# Side-chain recognition of an ATP-cone domain

The target was an ATP-cone domain-containing protein from unclassified Candidatus Hadarchaeia.

Target sequence: MEIRVVKKSGESELFQKEKIVKACIGAGASPEVAQKIADDVAKTVRDQIPTSEIRTAVLERLRAENPALEATYLEHEKAKKKE

Starting minibinder: PSREERIKRLAERIKEIAKRVEEGNIEEVKEEVKNDPEFSGVLSPKDIEKLFKLIKEFPGNYIYALYFLQFAVEFREDPDGDAFSYPSYNLPPQ

Modelled complex:
Amino acid sequence: MEIRVVKKSGESELFQKEKIVKACIGAGASPEVAQKIADDVAKTVRDQIPTSEIRTAVLERLRAENPALEATYLEHEKAKKKE
Amino acid sequence: PSREERIKRLAERIKEIAKRVEEGNIEEVKEEVKNDPEFSGVLSPKDIEKLFKLIKEFPGNYIYALYFLQFAVEFREDPDGDAFSYPSYNLPPQ
Repeated sequence: MEIRVVKKSGESELFQKEKIVKACIGAGASPEVAQKIADDVAKTVRDQIPTSEIRTAVLERLRAENPALEATYLEHEKAKKKE
Repeated sequence: PSREERIKRLAERIKEIAKRVEEGNIEEVKEEVKNDPEFSGVLSPKDIEKLFKLIKEFPGNYIYALYFLQFAVEFREDPDGDAFSYPSYNLPPQ
């Protein structure tokens, strides 16, 4: 059974835990922390889960590890949105 | 080139870069990357510094640098604004 996620556009794609690892590393987390968060979030997902729920779950865990990690993620997210 | 093609090409170059960093050539290789349009077109100077920090911290294991590269590309070029749902790529095995 494969879990698919639903993007903001409405399109779906395969859930990949490694994308959570990548995002956490990009936020400044160590690889160990990034893997832990990815593993924990993967246990909570369901088929057709909106990506916004994954984002919320990841941000909560980044904050719990170190509030600076959540802040860094949000800075990157804000910087890419120009419009 | 598509985002996916650019990531694949950069992944192959990350393998070569990691070998040269492992050999002790980190500053020389970092300057080459900063002056290479394929990298500077997708990575800011801050991103390049973070990339080399990961390569240096995990010698012989470039997977985390590759993960960082994919995150940086996704955040800059995905108009949907969501880094958790990339298209699949051919990634190196863990």

All structures and binding effects described here, however plausible, were computed and not measured.

## Loops flanking the binder's helix 5

The first mutant carried p.Ser88His in the binder's C-terminal loop, where serine grazed target Gln16. Predicted binding was essentially unchanged. Histidine packed against Gln16, but that fuller contact apparently added little, and the starting design remained the baseline.

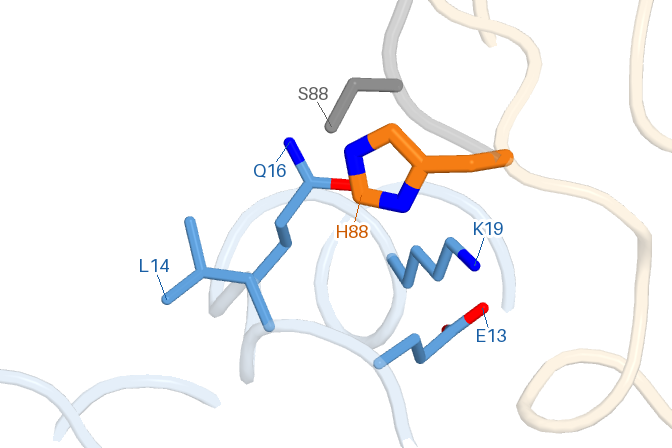
The p.Ser88His site near target Gln16 and Lys19, with the old side chain gray, the new one orange and target residues blue. Dashes in these pictures mark polar contacts in a single prediction; some don't hold up in repeat predictions, and the text doesn't count them.

Two loop swaps followed, p.Phe58Tyr and p.Asp78Ser. The phenylalanine had rested on target Pro31, and the aspartate had made a backbone hydrogen bond to target Lys80. Predicted affinity increased, and this mutant became the baseline. Both contacts survived, and tyrosine added a hydrogen bond to target Glu32. Elsewhere, binder Ser88 engaged target Lys19 and Lys22. The new hydroxyl was a plausible contributor, though neither swap was tested alone.

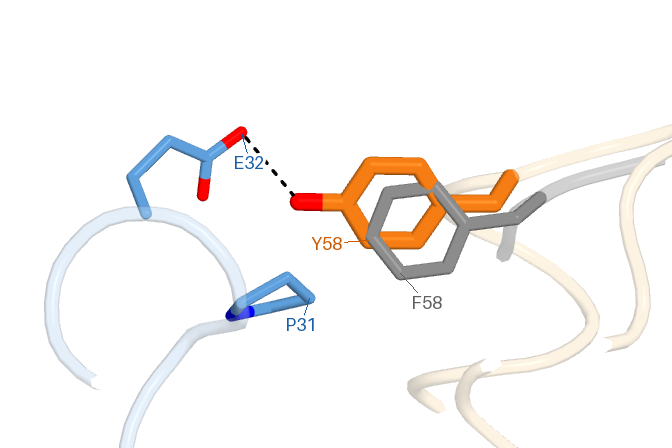
The p.Phe58Tyr swap beside target Pro31 and Glu32.

## Helices 4 and 5 and the loop beyond

In helix 5, p.Tyr67Ser replaced a ring lying across target Val21, Lys22 and Ile25, while p.Arg76Tyr replaced a salt-bridge partner of target Glu83. Predicted binding was greatly reduced, and the pair was dropped. No reliable bound arrangement emerged. Serine was probably too small to cover the nonpolar patch, although the lost charge could also have mattered.

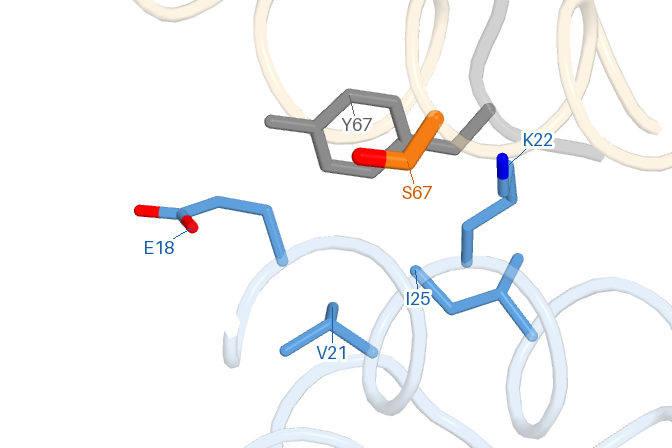
The p.Tyr67Ser swap opposite target Glu18, Val21, Lys22 and Ile25.

The next mutant combined p.Leu54Asp with p.Phe84Val. Leucine, in helix 4, had touched target Pro31, while the loop phenylalanine had nestled among target Ile20, Ala23, Ile54, Arg55, Val58 and Tyr73. Predicted affinity decreased sharply, and the baseline stood. The model could not place this binder with confidence. A charge at a nonpolar contact and an underfilled pocket were both possible causes.

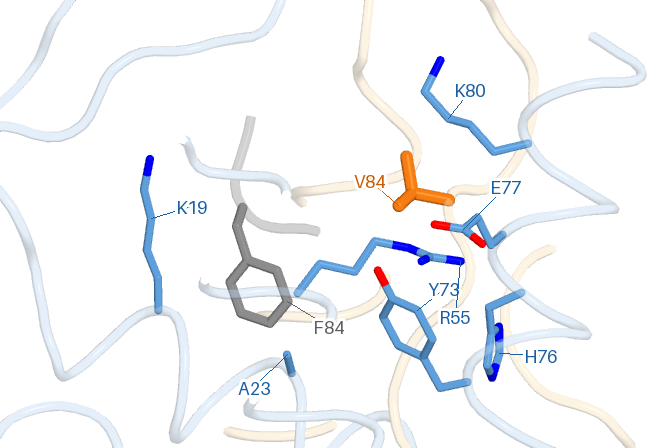
The p.Phe84Val swap near target Ala23, Arg55 and Tyr73, with the mutant laid onto the earlier design's pose.

The leucine on target Pro31 was varied again with p.Leu54Ile, alongside p.Ser85Gly, whose serine had hydrogen-bonded to target Thr51. Predicted binding was reduced, so neither was kept. Isoleucine only brushed target Ile25, and glycine skimmed target Lys7, Glu13 and Lys19. Binder Asp82 took over the Thr51 bond, but binder Ser88 lost both lysine contacts. Altered helix packing or a looser loop might have been responsible.

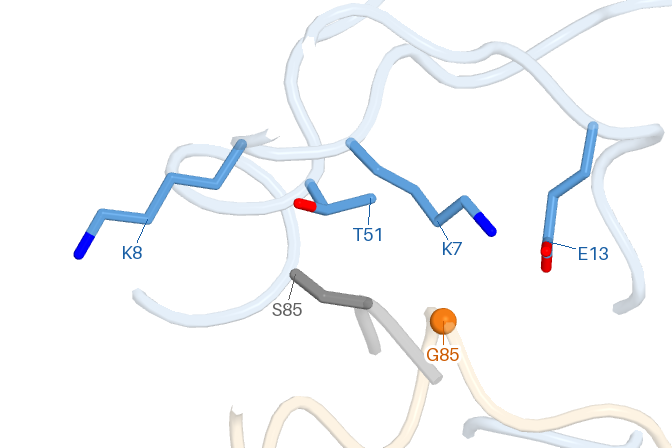
The p.Ser85Gly swap near target Lys7, Lys8, Glu13 and Thr51.

## The C-terminal loop and its neighbours

The single swap p.Ala83Met enlarged a residue that touched target Tyr73 and bonded to it through the backbone. It left predicted binding about the same and was not retained. Methionine packed on target Ala23 instead, seemingly trading one contact for another.

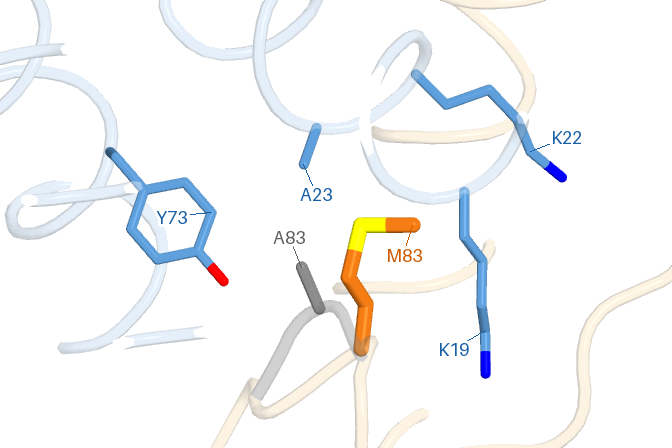
The p.Ala83Met swap near target Ala23 and Tyr73.

With p.Leu54Met came p.Ser88Gln, changing both the leucine against target Pro31 and a serine that now touched target Lys19 and hydrogen-bonded to target Lys22. Predicted affinity decreased, and the mutant was set aside. Its placement was too uncertain for contacts to explain the result.

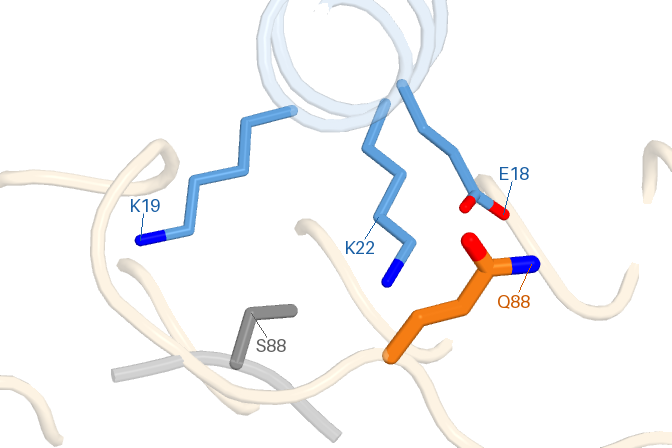
The p.Ser88Gln swap near target Glu18, Lys19 and Lys22, with the mutant superimposed on the earlier design's pose.

Another mutant paired p.Ser85Ala, at the hydrogen bond to target Thr51, with p.Tyr89Arg, where tyrosine made glancing contact with target Lys22. Predicted binding was effectively unchanged, as was the baseline. Alanine leaned on target Lys7, arginine found no lasting partner, and binder Asp82 again bonded to Thr51. The serine hydroxyl thus looked dispensable, suggesting that its loss alone had not accounted for the earlier glycine mutant's result.

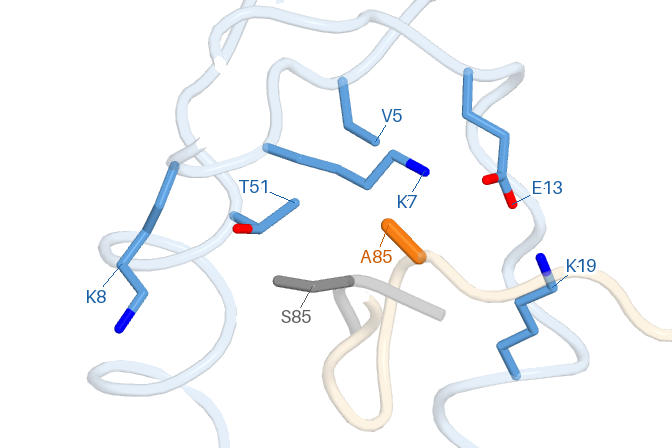
The p.Ser85Ala swap near target Lys7, Lys8, Glu13 and Thr51.

## The aromatic face of helix 5

The swap p.Phe68Tyr added a hydroxyl to a ring covering target Ile25 and Gly26. Predicted affinity held steady, and phenylalanine stayed. Tyrosine covered the same two residues, its hydroxyl apparently finding no partner on the target.

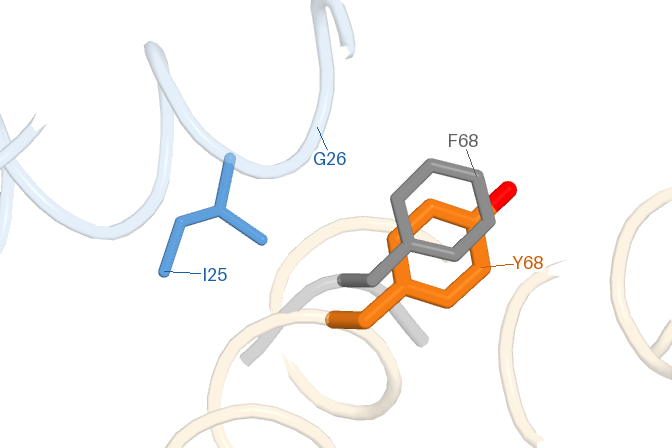
The p.Phe68Tyr swap against target Ile25 and Gly26.

Three swaps came together in p.Tyr67Ala, p.Phe68His and p.Pro87Gly. The two rings had spanned target Val21, Lys22, Ile25 and Gly26, while the loop proline lightly touched target Glu13 and Lys19. A large decrease in predicted affinity followed, and all were discarded. No dependable complex was modelled. Removing one ring and making its neighbour polar probably uncovered the Ile25 patch, and glycine may have added loop flexibility.

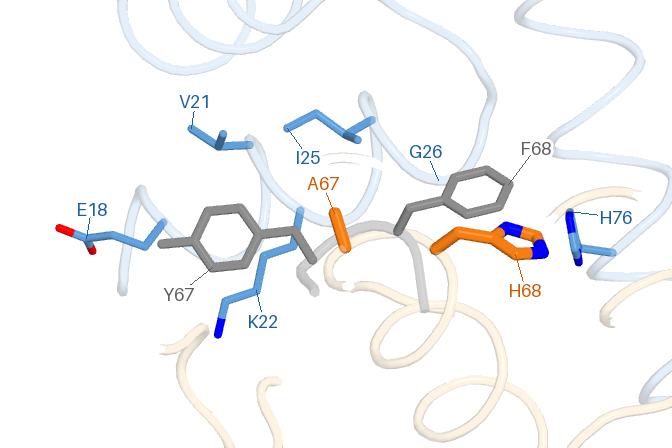
The p.Tyr67Ala and p.Phe68His swaps facing target Val21, Lys22, Ile25 and Gly26.

One helical turn along, p.Phe71Tyr altered a ring surrounded by target Lys22, Ala23, Gly26, Tyr73 and His76. Predicted binding was greatly improved, making this mutant the baseline. Tyrosine still packed on Ala23, Gly26 and His76, and now also hydrogen-bonded to the histidine, which binder Arg76 touched as well. This lone swap accounted for the gain, most likely because its hydroxyl, unlike that at binder position 68, had a partner within reach.

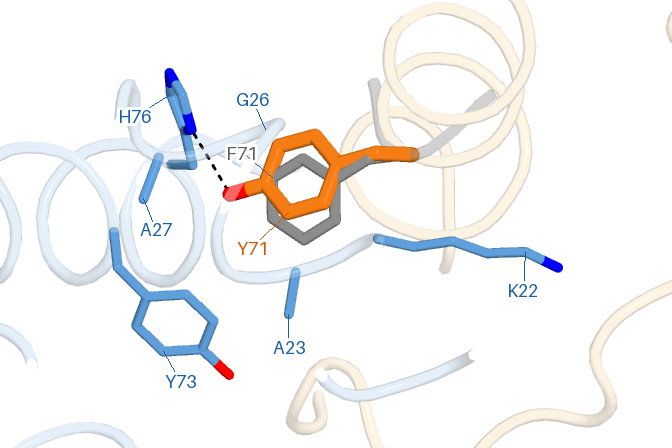
The p.Phe71Tyr swap among target Lys22, Ala23, Gly26, Tyr73 and His76.

## Across the helices and the C-terminal loop

The following mutant carried p.Lys50Arg, p.Ala83Pro and p.Tyr86Ser. The helix 4 lysine had grazed target Gly28, while the alanine and tyrosine had made backbone hydrogen bonds to target Tyr73 and Lys19, respectively. Predicted affinity decreased steeply, and the baseline was kept. Arginine made no stable contact and serine preserved the Lys19 bond. Proline still touched Tyr73 but lost its bond, and two other binder contacts with target Lys80 disappeared, though one formed. Proline's rigid backbone may have distorted the loop, but methionine had also lost the Tyr73 bond without penalty, so that loss alone was a weak explanation.

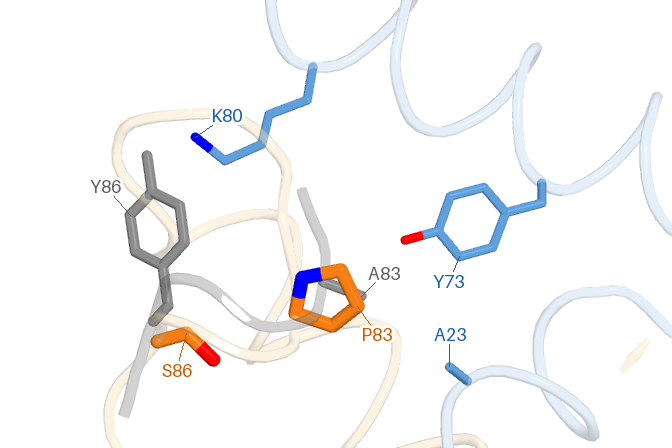
The p.Tyr86Ser and p.Ala83Pro swaps, with target Ala23, Tyr73 and Lys80.

Next came p.Tyr67Trp, p.Arg76Leu and p.Tyr89Gln. Binder Tyr67 had covered target Val21, Lys22 and Ile25, Arg76 had contacted target His76 and the Lys81 backbone, and Tyr89 had brushed target Lys22. Predicted binding was strongly reduced, and none went forward. Tryptophan touched the same three residues, leucine scarcely reached target Lys80, and glutamine had no regular partner. Binder Leu54 also left target Pro31, while binder Asp47 met target His76. The bulkier ring might have shifted the binder, but the contacts did not single out a cause.

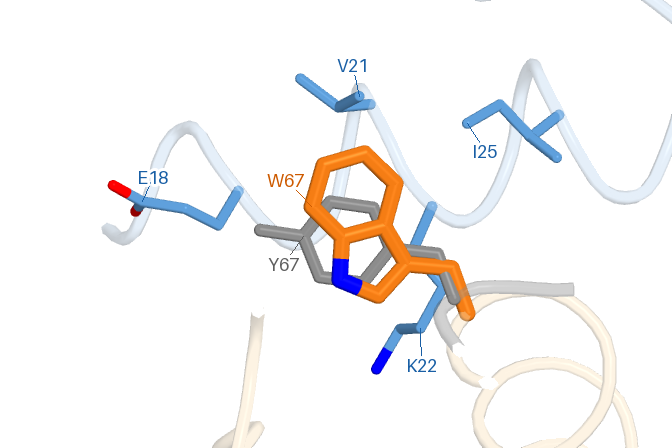
The p.Tyr67Trp swap opposite target Glu18, Val21, Lys22 and Ile25.

The combination of p.Tyr71Val, p.Glu77Pro and p.Phe84His changed the tyrosine bonded to target His76, a helix 5 glutamate just reaching target Lys81 and Glu83, and the ring tucked against target Ile54 and Val58. Predicted affinity decreased heavily, and the mutant was rejected. No trustworthy binding geometry was found. Valine lacked both ring and hydroxyl, proline could disrupt the helix, and histidine was polar for that pocket, so any of them could have contributed.

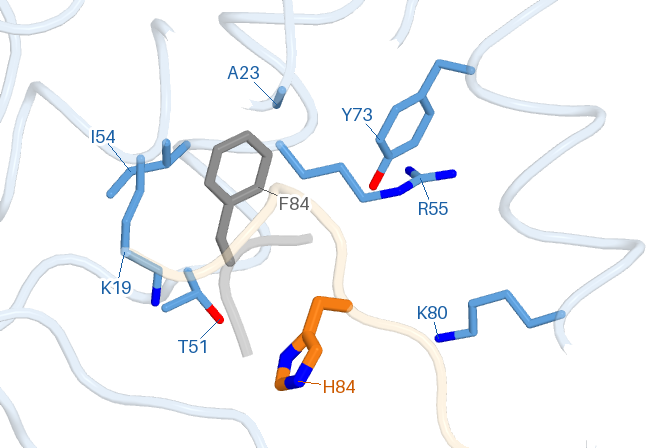
The p.Phe84His swap near target Ala23, Ile54, Arg55 and Tyr73, with the mutant overlaid on the earlier design's pose.

On its own, p.Tyr67Phe removed the hydroxyl from the ring on target Val21, Lys22 and Ile25. There was no appreciable change in predicted binding, and tyrosine was retained. Phenylalanine kept those contacts and added target Glu18, suggesting that the ring did the work here.

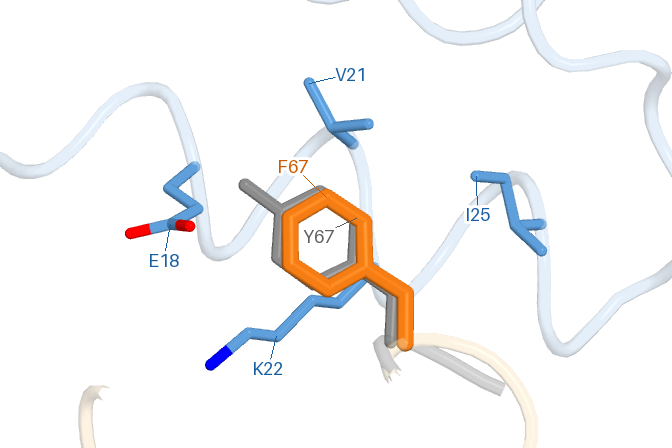
The p.Tyr67Phe swap against target Glu18, Val21, Lys22 and Ile25.

A further mutant joined p.Glu74Asp and p.Arg76Lys in helix 5 with p.Ser88Asn in the loop. The glutamate had lacked a consistent target partner, the arginine had contacted target His76 and Lys81, and the serine had hydrogen-bonded to target Lys22. Predicted binding was improved, and all three swaps were adopted. Aspartate formed a salt bridge with Lys22, the new lysine made a backbone hydrogen bond to target Lys80, and asparagine only skimmed target Lys7 and Glu13. Binder Asp82 also paired with target Lys8. The two salt bridges plausibly outweighed the hydrogen bonds to Lys22 lost by binder positions 70 and 88, though no swap was isolated.

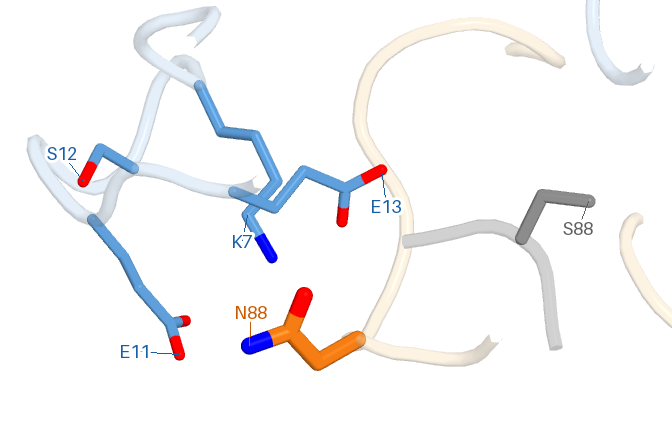
The p.Ser88Asn swap near target Lys7, Glu11, Ser12 and Glu13, with the old binder laid onto the new pose.

## The assembled interface

That mutant was the best overall, with a confidently modelled interface and far higher predicted affinity than the start. It carried p.Phe58Tyr, p.Phe71Tyr, p.Glu74Asp, p.Arg76Lys, p.Asp78Ser and p.Ser88Asn.

Final minibinder: PSREERIKRLAERIKEIAKRVEEGNIEEVKEEVKNDPEFSGVLSPKDIEKLFKLIKEYPGNYIYALYFLQYAVDFKESPDGDAFSYPNYNLPPQ

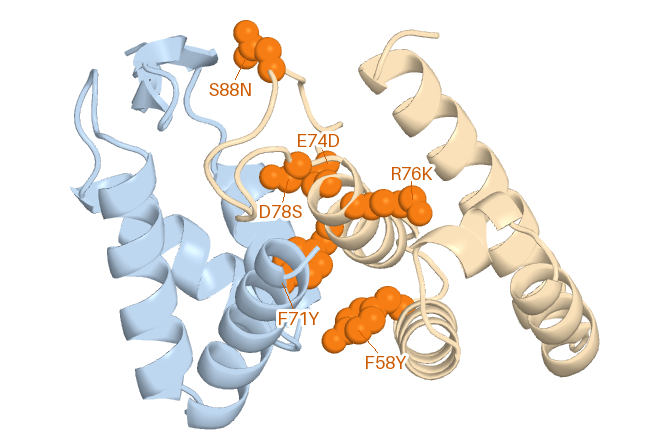
The final complex, with the target pale blue, the binder pale orange and side chains that differ from the start as orange spheres.

The predictions favored an aromatic face on binder helix 5. Phenylalanine or tyrosine served at positions 67 and 68, over the target's Ile25 patch, while Tyr64 and Phe75 extended the packing. Binder Phe84 occupied the pocket by target Ile54 and Val58, and Leu54 rested on target Pro31.

Polar groups were favored where they had partners. The clearest case was binder Tyr71 with target His76. Support from combined swaps extended to binder Tyr58 with target Glu32, and to binder Asp74 and Asp82 with target Lys22 and Lys8.

The predictions argued against shrinking the central rings or making them much more polar, replacing binder Leu54, using tryptophan at position 67, and introducing proline at 77 or 83. Each of those warnings, however, came from mutants carrying more than one swap.